# An Antibody on Acylphosphatase, One Substitution at a Time

## The site and the starting antibody

The most distinctive residue of this site was an arginine on an exposed loop of the target, acylphosphatase from Pseudoscardovia. It offered a positive charge and a long side chain, and the starting antibody met it with an acid and an aromatic ring. Every structure and every binding effect described here was computed; none was measured, and whether any of these designs binds is unknown.

Target sequence: MDRIRRGYRGAASRETAPAEQTDCTEPSAEQTDPQTYGDGVVRKHIVVTGLVQGVGFRYETLRRARRIGVVGWVRNCMDGSVELEVQGEPLRVASMIEWLWQGPEWSRVDDVTVESIPPLGRLEAESTFIVTR

Starting antibody, heavy chain (HC) and light chain (LC): VH: DVQLQESGPSLVKPSQTLSLTCSVTGDSFLGSPWSWIRKFPGNRLEYMGYVRVLEDPYYNPSLKSRISITRDTSKNQYYLDLNSVTTEDTATYYCANNQLDYWGQGTLVTVSA VL: DIVLTQSPATLSVTPGNSVSLSCRASQSVGDKLHWYQQKSHESPRLLIKYASLLMSGIPSRFSGSGSGTDFTLSINSVETEDFGMYFCQQDKENPYTFGGGTKLEIK

Modelled complex:
Amino acid sequence: MDRIRRGYRGAASRETAPAEQTDCTEPSAEQTDPQTYGDGVVRKHIVVTGLVQGVGFRYETLRRARRIGVVGWVRNCMDGSVELEVQGEPLRVASMIEWLWQGPEWSRVDDVTVESIPPLGRLEAESTFIVTR
Amino acid sequence: DVQLQESGPSLVKPSQTLSLTCSVTGDSFLGSPWSWIRKFPGNRLEYMGYVRVLEDPYYNPSLKSRISITRDTSKNQYYLDLNSVTTEDTATYYCANNQLDYWGQGTLVTVSA
Amino acid sequence: DIVLTQSPATLSVTPGNSVSLSCRASQSVGDKLHWYQQKSHESPRLLIKYASLLMSGIPSRFSGSGSGTDFTLSINSVETEDFGMYFCQQDKENPYTFGGGTKLEIK
Repeated sequence: MDRIRRGYRGAASRETAPAEQTDCTEPSAEQTDPQTYGDGVVRKHIVVTGLVQGVGFRYETLRRARRIGVVGWVRNCMDGSVELEVQGEPLRVASMIEWLWQGPEWSRVDDVTVESIPPLGRLEAESTFIVTR
Repeated sequence: DVQLQESGPSLVKPSQTLSLTCSVTGDSFLGSPWSWIRKFPGNRLEYMGYVRVLEDPYYNPSLKSRISITRDTSKNQYYLDLNSVTTEDTATYYCANNQLDYWGQGTLVTVSA
Repeated sequence: DIVLTQSPATLSVTPGNSVSLSCRASQSVGDKLHWYQQKSHESPRLLIKYASLLMSGIPSRFSGSGSGTDFTLSINSVETEDFGMYFCQQDKENPYTFGGGTKLEIK
């Protein structure tokens, strides 16, 4: 889906209508016996802290993730952090993490906490990168 | 935790290439880019540059085209090459992560005839 | 390049007293100014990130303030373990630069 603005084509995104914040202290649904993974991919759970909400962070994350070629999701948390899951080729995921330490122009990234999690299989993984709630 | 260790020669002759290795070990990888920094006699610190995973490295213009920073992902090693050294390149050389909160112990390189 | 000027070059203090170290940038760095301590024969240690964010494990007697071009590192009730070199560093733009350092020594 293309978006229109300088360097970002198309109208505003219509893929998601993200909630303003989510309570990230509650666990996501978990698999009780997961053997899910993709060939040659890694999946990371990431929490970004700092001045990272209200600065276009989720939007720029989506653009960067799609440019790099990784899948997953990003959301705002009620504690002021931004949470992600990112899946893709190891070097592409590493490149995504490098960008998250910088963030968009108006942000201040204080910390990026990364945890390896089992990859989702081909049929379960996101087909692209999305903003979620 | 992450540990960084510089290795390489402690003595290099003028006009030669200074080559150093940073070996990264530990329970976590703090991301990239990885940086090289040097400290001259007299306590002046100079940021030399960094290497990125999928984009071009950055080099301090003060080093012009003399510097190369590369990586070997299979060995988790990062390399500094500095060409055409002079005695003014005598310094303690450090590798560090991109946030500059994990540093190696440093290695003194003396450039002398 | 952004020049960071630290003053004083040497600061002599009796343990228990408080001190302030100055770092001035040749142009605005916003809050992208960081403070390091380096003791003899050790690597630099990050104390404060983004002018005022105290790093985990750093004693609360350390604090930072300022923005733009004028920054201060304060140490309340200096302890003997605090003596050494202090550097400021900016990462607002490449090349990243360091100040010339302030040596904190016992009076």

Residues are numbered sequentially along each chain. The arginine is target Arg108. In the starting model, LC Asp31 formed a salt bridge with it, while LC Tyr50 packed against it and neighboring Val109. The heavy chain covered a target helix running from Leu91 to Gln102: HC Val53 and Leu54 lay along its start, and HC Gln99 rested on Trp101. HC Glu55 paired with target Arg64 on another helical stretch.

Each round below tested a substitution in the parent sequence, meaning the best design so far.

## Around Arg108 and the start of the helix

The first round tested LC Y50V, in the second light-chain CDR. This variant was predicted to bind the target far less tightly than the parent sequence, which was kept. Tyr50 had packed on target Arg108 and Val109, and its side chain had hydrogen-bonded to the backbone of Val109. With Val50 the model gave no reliable placement, so no new contacts could be read. Valine has neither the ring nor the hydroxyl, and losing one or both probably mattered.

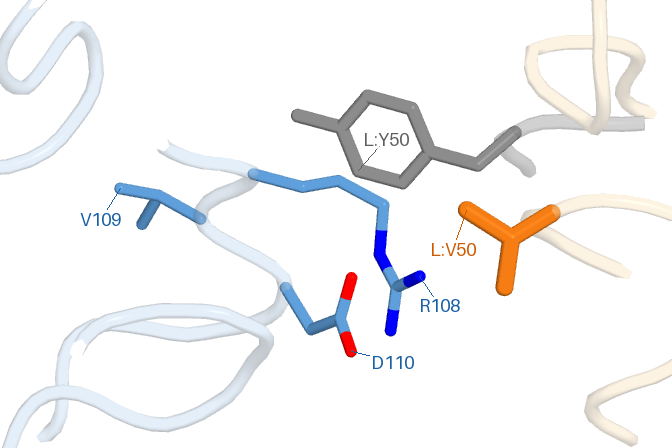
Close-up of LC Y50V near target Arg108, Val109 and Asp110, with the old side chain in gray, the new one in orange and the target's residues in blue. Here and below, any dashes link polar atoms that lie close in one sampled model; the text goes by what most predictions agree on, which may be fewer bonds.

The next round tested LC Y50F at the same position. Verdict: a predicted gain, and Phe50 entered the parent sequence. The hydrogen bond to Val109 was gone, but the ring still packed on Arg108 and Val109 in a somewhat shifted pose. The likely inference is that the aromatic surface mattered more here than the hydroxyl, though the listed contacts do not show why binding should improve.

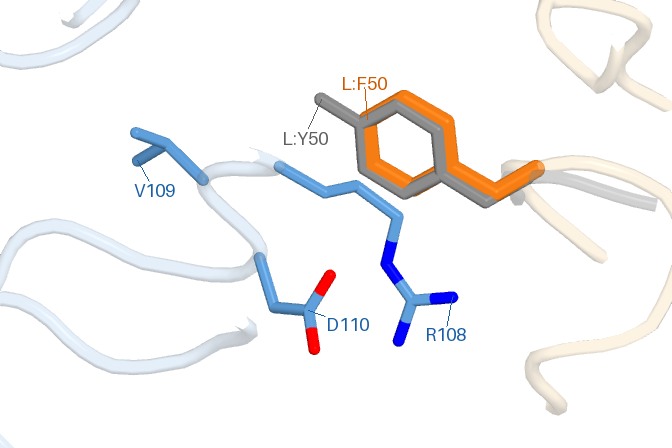
Close-up of LC Y50F with target Arg108, Val109 and Asp110.

Attention then moved to the second heavy-chain CDR, with HC L54F. The variant's predicted binding fell far short of the parent sequence's, so Leu54 stayed. Leu54 had packed on target Leu91, Arg92 and Ser95, near the start of the helix. The model could not place the phenylalanine variant with confidence. Phenylalanine is also hydrophobic but bulkier, so a lack of room is a reasonable guess.

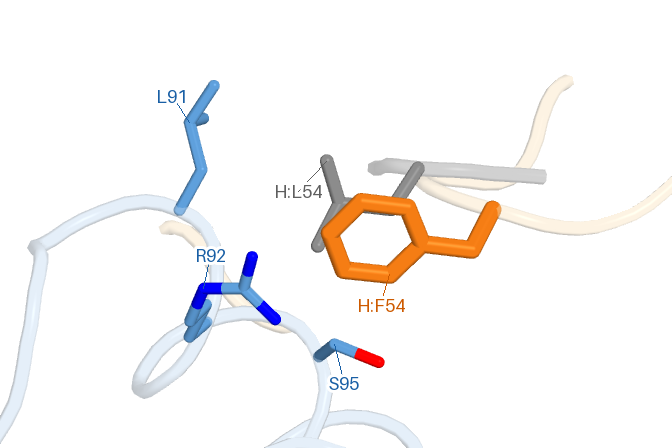
Close-up of HC L54F with target Leu91, Arg92 and Ser95.

The following round returned to the light chain with LC F50L. Taken alone, this variant may well bind the target far less tightly than the parent sequence, according to the prediction, and Phe50 was retained. Phe50 had packed on Arg108 and Val109; for Leu50 no dependable pose emerged. Leucine is hydrophobic but not aromatic, so this result, like that of valine, fits a need for the ring.

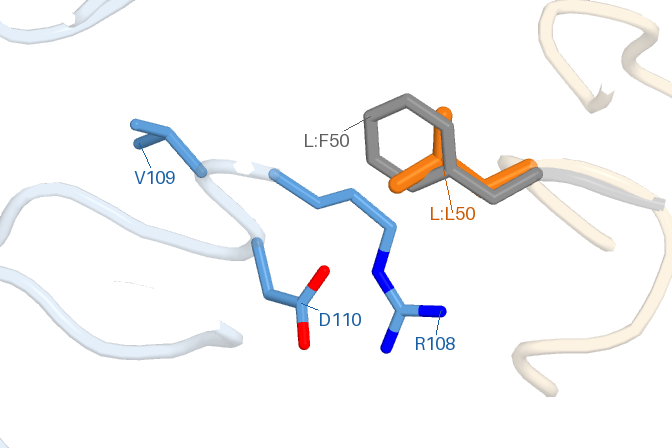
Close-up of LC F50L, laid onto the earlier design's pose, with target Arg108, Val109 and Asp110.

## Around Glu98 and Gln102

HC N98Y came next, in the third heavy-chain CDR. The variant was predicted to bind the target more tightly than the parent sequence, and it became the new parent. Asn98 had made no lasting contact; Tyr98 packed on target Gln102, plausibly because its larger ring covered more surface. The pose also shifted. HC Arg71 gained a salt bridge with target Glu98 and HC Val53 reached Ser95, while Val53 left Leu91, LC Leu53 left Asp110, and HC Gly31 lost a backbone hydrogen bond with Glu98. The gain therefore cannot be credited to the new ring's contact alone.

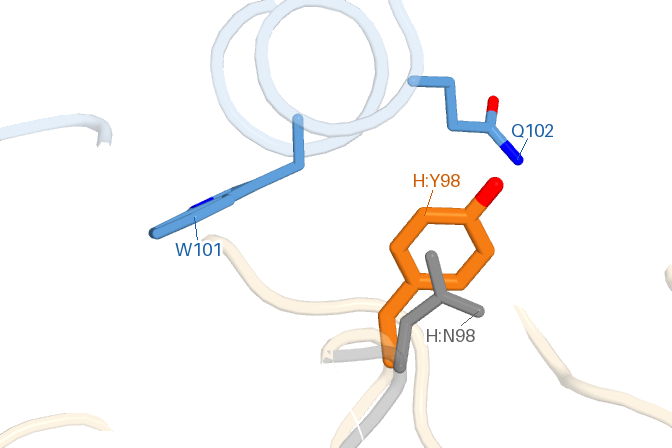
Close-up of HC N98Y, with the old binder laid onto the new pose, and target Trp101 and Gln102.

HC P33G was tested in the first heavy-chain CDR. Verdict: a large predicted loss, and the parent sequence stood. Pro33 had packed on target Glu98, whereas Gly33 made only slight contact with it. Tyr98 also lost its packing on Gln102, although Val53 and LC Leu53 regained Leu91 and Asp110. Glycine has no side chain to fill the space, which probably contributed.

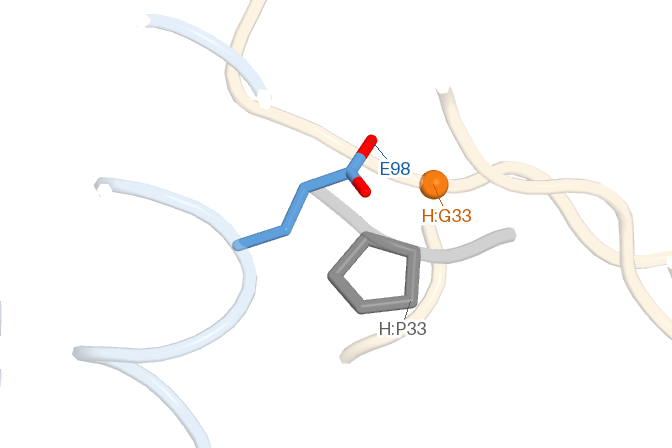
Close-up of HC P33G with target Glu98.

The next round examined HC Y98L. The variant's predicted binding underperformed that of the parent sequence, so Tyr98 remained. Tyr98 had packed on Gln102; Leu98 instead met target Ile4, near the start of the target chain. The Arg71 salt bridge with Glu98 disappeared, while Gly31 recovered its backbone hydrogen bond there. Leucine has no aromatic ring, which may be why Gln102 was no longer covered.

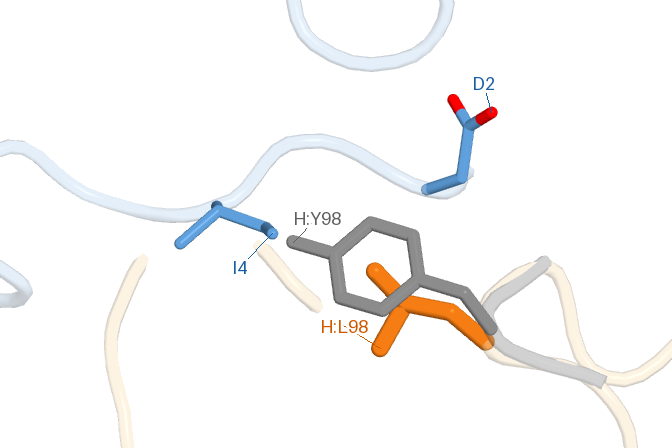
Close-up of HC Y98L, with the old binder laid onto the new pose, and target Asp2 and Ile4.

HC L30M followed, again in the first heavy-chain CDR. Taken alone, it may well bind the target less tightly than the parent sequence, by the model's prediction, and it was not carried forward. Leu30 had packed on target Ala94; Met30 made only light contact with Ala94 and Leu91. The pose shifted, and the Arg71 salt bridge with Glu98 was lost. Losing that pairing of opposite charges may have contributed, but the change at position 30 alone explains little.

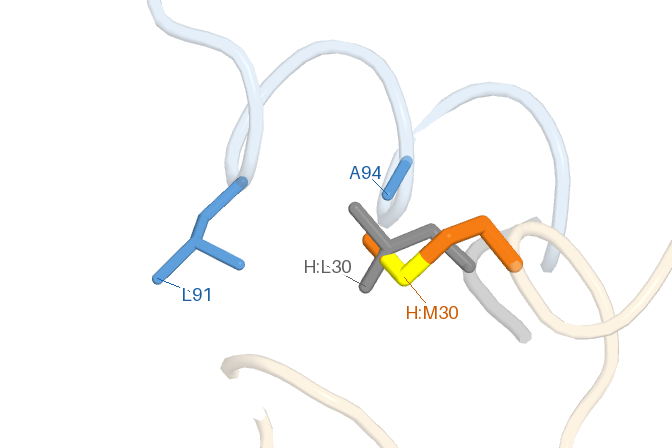
Close-up of HC L30M with target Leu91 and Ala94.

## The first CDR of each chain

LC G30R was tested in the first light-chain CDR. The variant was predicted to bind the target more tightly than the parent sequence, and Arg30 was carried forward. Gly30 had held no steady contact. The side chain of Arg30 hydrogen-bonded to the backbone of target Glu105 and packed on Trp106. A long, polar side chain could plausibly serve both roles. The pose moved too: HC Glu55 gained a salt bridge with target Arg67, and HC Tyr98 a hydrogen bond to Gln102, so Arg30's own contacts may not account for the whole gain.

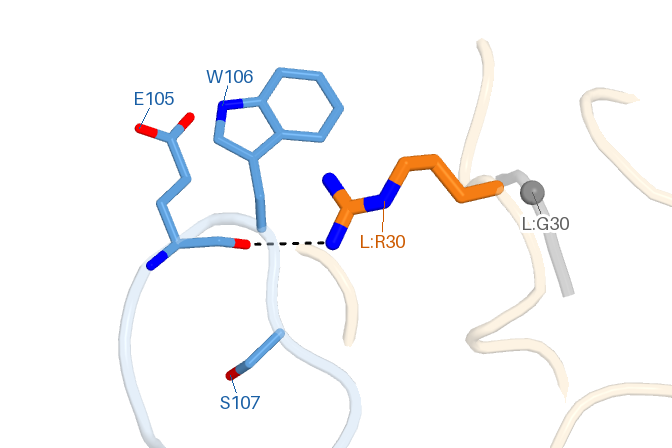
Close-up of LC G30R with target Glu105, Trp106 and Ser107.

Next came HC G31P. Verdict: neutral, with predicted binding about equal to the parent sequence's, so Gly31 was kept. Gly31 had only brushed the helix. Pro31 packed on target Ala94 and Ile97, and its backbone hydrogen-bonded to Trp101. HC Arg52 gained a hydrogen bond to Gln102 and HC Val53 a backbone hydrogen bond to Ser95. Against this, Leu30 and Val53 lost Ala94, and Arg52 stopped packing on Glu98. These gains and losses may have offset one another.

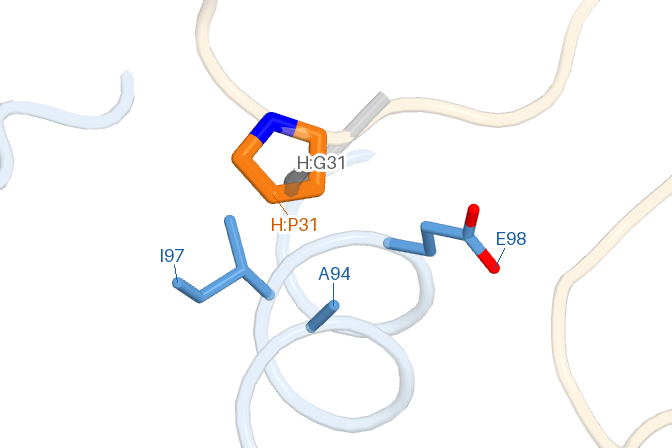
Close-up of HC G31P with target Ala94, Ile97 and Glu98.

HC P33D revisited the position facing Glu98. The variant's predicted binding was far weaker than the parent sequence's, and Pro33 stayed. Pro33 had packed on Glu98; Asp33 yielded no trustworthy pose. Aspartate would bring a second negative charge toward target Glu98, so repulsion is a likely contributor.

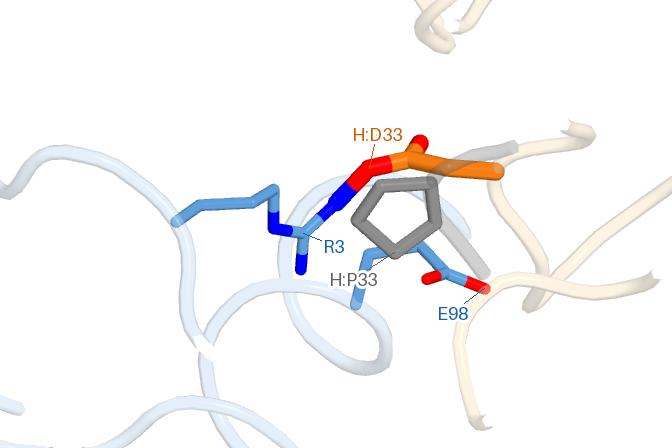
Close-up of HC P33D with target Arg3 and Glu98.

## The helix face beneath the heavy chain

HC Y50D was tested in the second heavy-chain CDR. Taken alone, the variant may well bind the target as tightly as the parent sequence, the prediction suggested, and the parent was retained. Tyr50 had hydrogen-bonded to Gln102, while Asp50 made no stable contact. Arg52 also lost its packing on Glu98, and Tyr98 lost both its packing on and its hydrogen bond to Gln102. The listed contacts do not explain why these losses carried no predicted penalty.

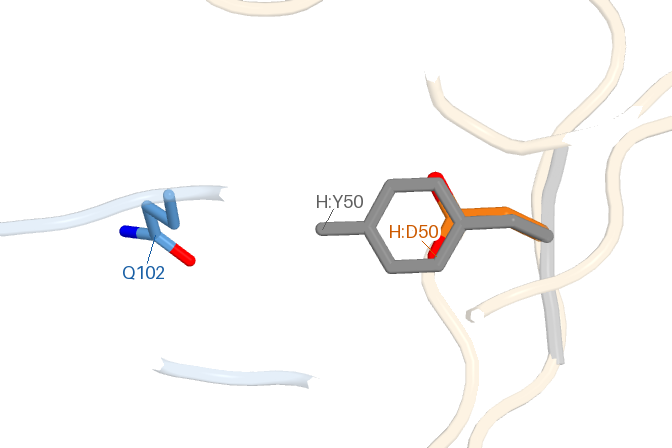
Close-up of HC Y50D with target Gln102.

HC L30N returned to the first heavy-chain CDR. It was predicted to bind the target about as tightly as the parent sequence, and Leu30 remained. Leu30 had packed on Ala94, a contact that polar Asn30 did not replace in the shifted pose. In this parent, Leu30's contact may have contributed little.

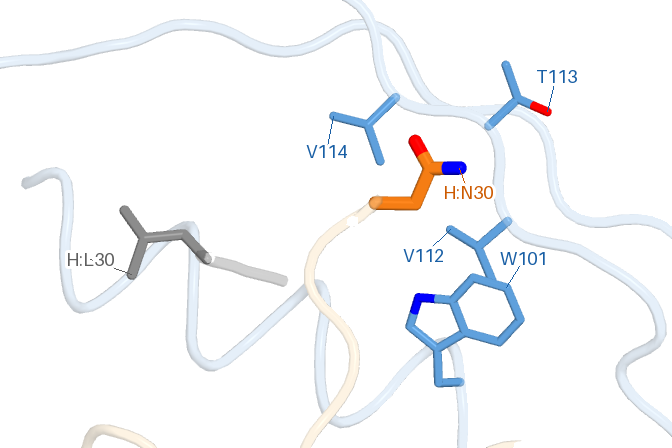
Close-up of HC L30N, with the old binder laid onto the new pose, and target Trp101, Val112, Thr113 and Val114.

HC R52W was next, in the second heavy-chain CDR. Verdict: a large predicted loss, leaving Arg52 in place. Arg52 had packed on Glu98, where opposite charges suit each other. For Trp52 the model found no convincing placement. Tryptophan is bulky and lacks arginine's positive charge; either difference could have hurt.

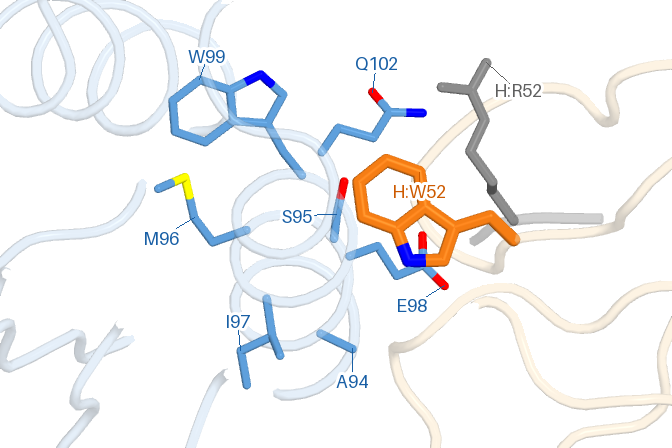
Close-up of HC R52W, laid onto the earlier design's pose, with target Ala94, Ser95, Met96, Ile97, Glu98, Trp99 and Gln102.

HC S32N was then tested in the first heavy-chain CDR. The variant's predicted binding outperformed that of the parent sequence, and Asn32 was adopted. Ser32 had grazed Glu98; Asn32 lightly touched both Glu98 and Trp101. Its longer polar side chain may help it reach both, but Tyr98 lost its hydrogen bond to Gln102, and such faint contacts explain the gain poorly.

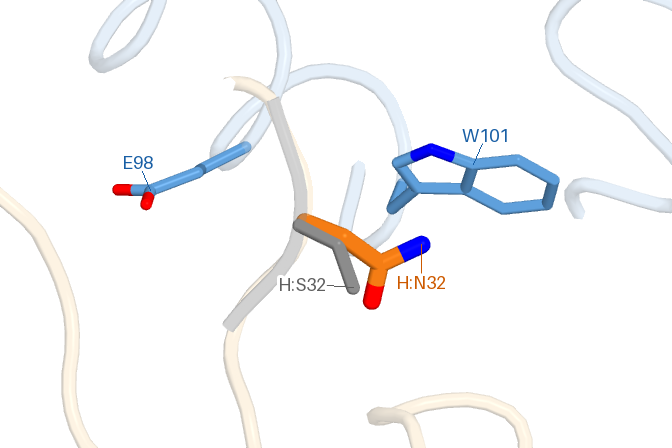
Close-up of HC S32N with target Glu98 and Trp101.

That variant was the overall best. It carried HC S32N and N98Y with LC G30R and Y50F, and its predicted binding was far stronger than the starting antibody's.

Final design: VH: DVQLQESGPSLVKPSQTLSLTCSVTGDSFLGNPWSWIRKFPGNRLEYMGYVRVLEDPYYNPSLKSRISITRDTSKNQYYLDLNSVTTEDTATYYCANYQLDYWGQGTLVTVSA VL: DIVLTQSPATLSVTPGNSVSLSCRASQSVRDKLHWYQQKSHESPRLLIKFASLLMSGIPSRFSGSGSGTDFTLSINSVETEDFGMYFCQQDKENPYTFGGGTKLEIK

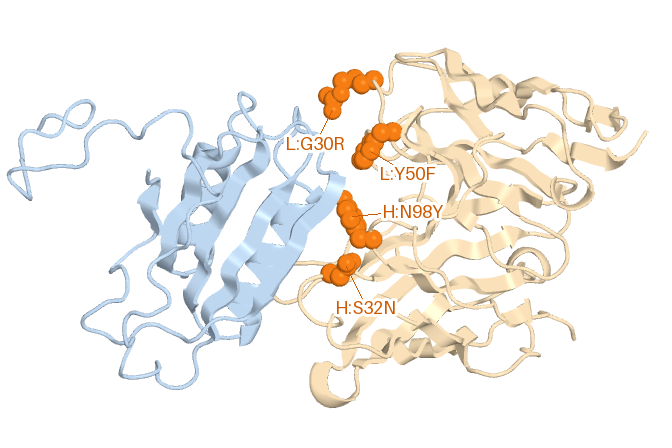
The whole final complex, with the target in pale blue, the binder in pale orange and the side chains that differ from the start shown as orange spheres.

## What this target wants from a binder

At LC position 50, beside Arg108 and Val109, the predictions favored an aromatic ring: phenylalanine ranked above tyrosine, and valine and leucine fared much worse. Nearby, LC Arg30 suited the backbone of Glu105 and the ring of Trp106, though its arrival also shifted the pose. LC Asp31 paired with Arg108, and the side chain of LC Lys32 hydrogen-bonded to the backbone of Ser107; neither was varied.

Along the helix, the predictions favored proline at HC 33 and arginine at HC 52, both against Glu98. They disfavored glycine or an acid at 33 and tryptophan at 52. HC Leu54 suited the patch formed by Leu91, Arg92 and Ser95, where phenylalanine did poorly. HC Tyr98 was preferred to asparagine and leucine near Gln102, while its hydrogen bond there appeared dispensable. Asparagine was favored at HC 32 for reasons that remain unclear.

HC positions 30, 31 and 50 were more tolerant, although methionine at 30 ranked lower in an earlier parent. HC Glu55, paired with Arg64 and Arg67, and HC Gln99, on Trp101, were never varied; their contacts make them sensible to keep, but their importance is untested.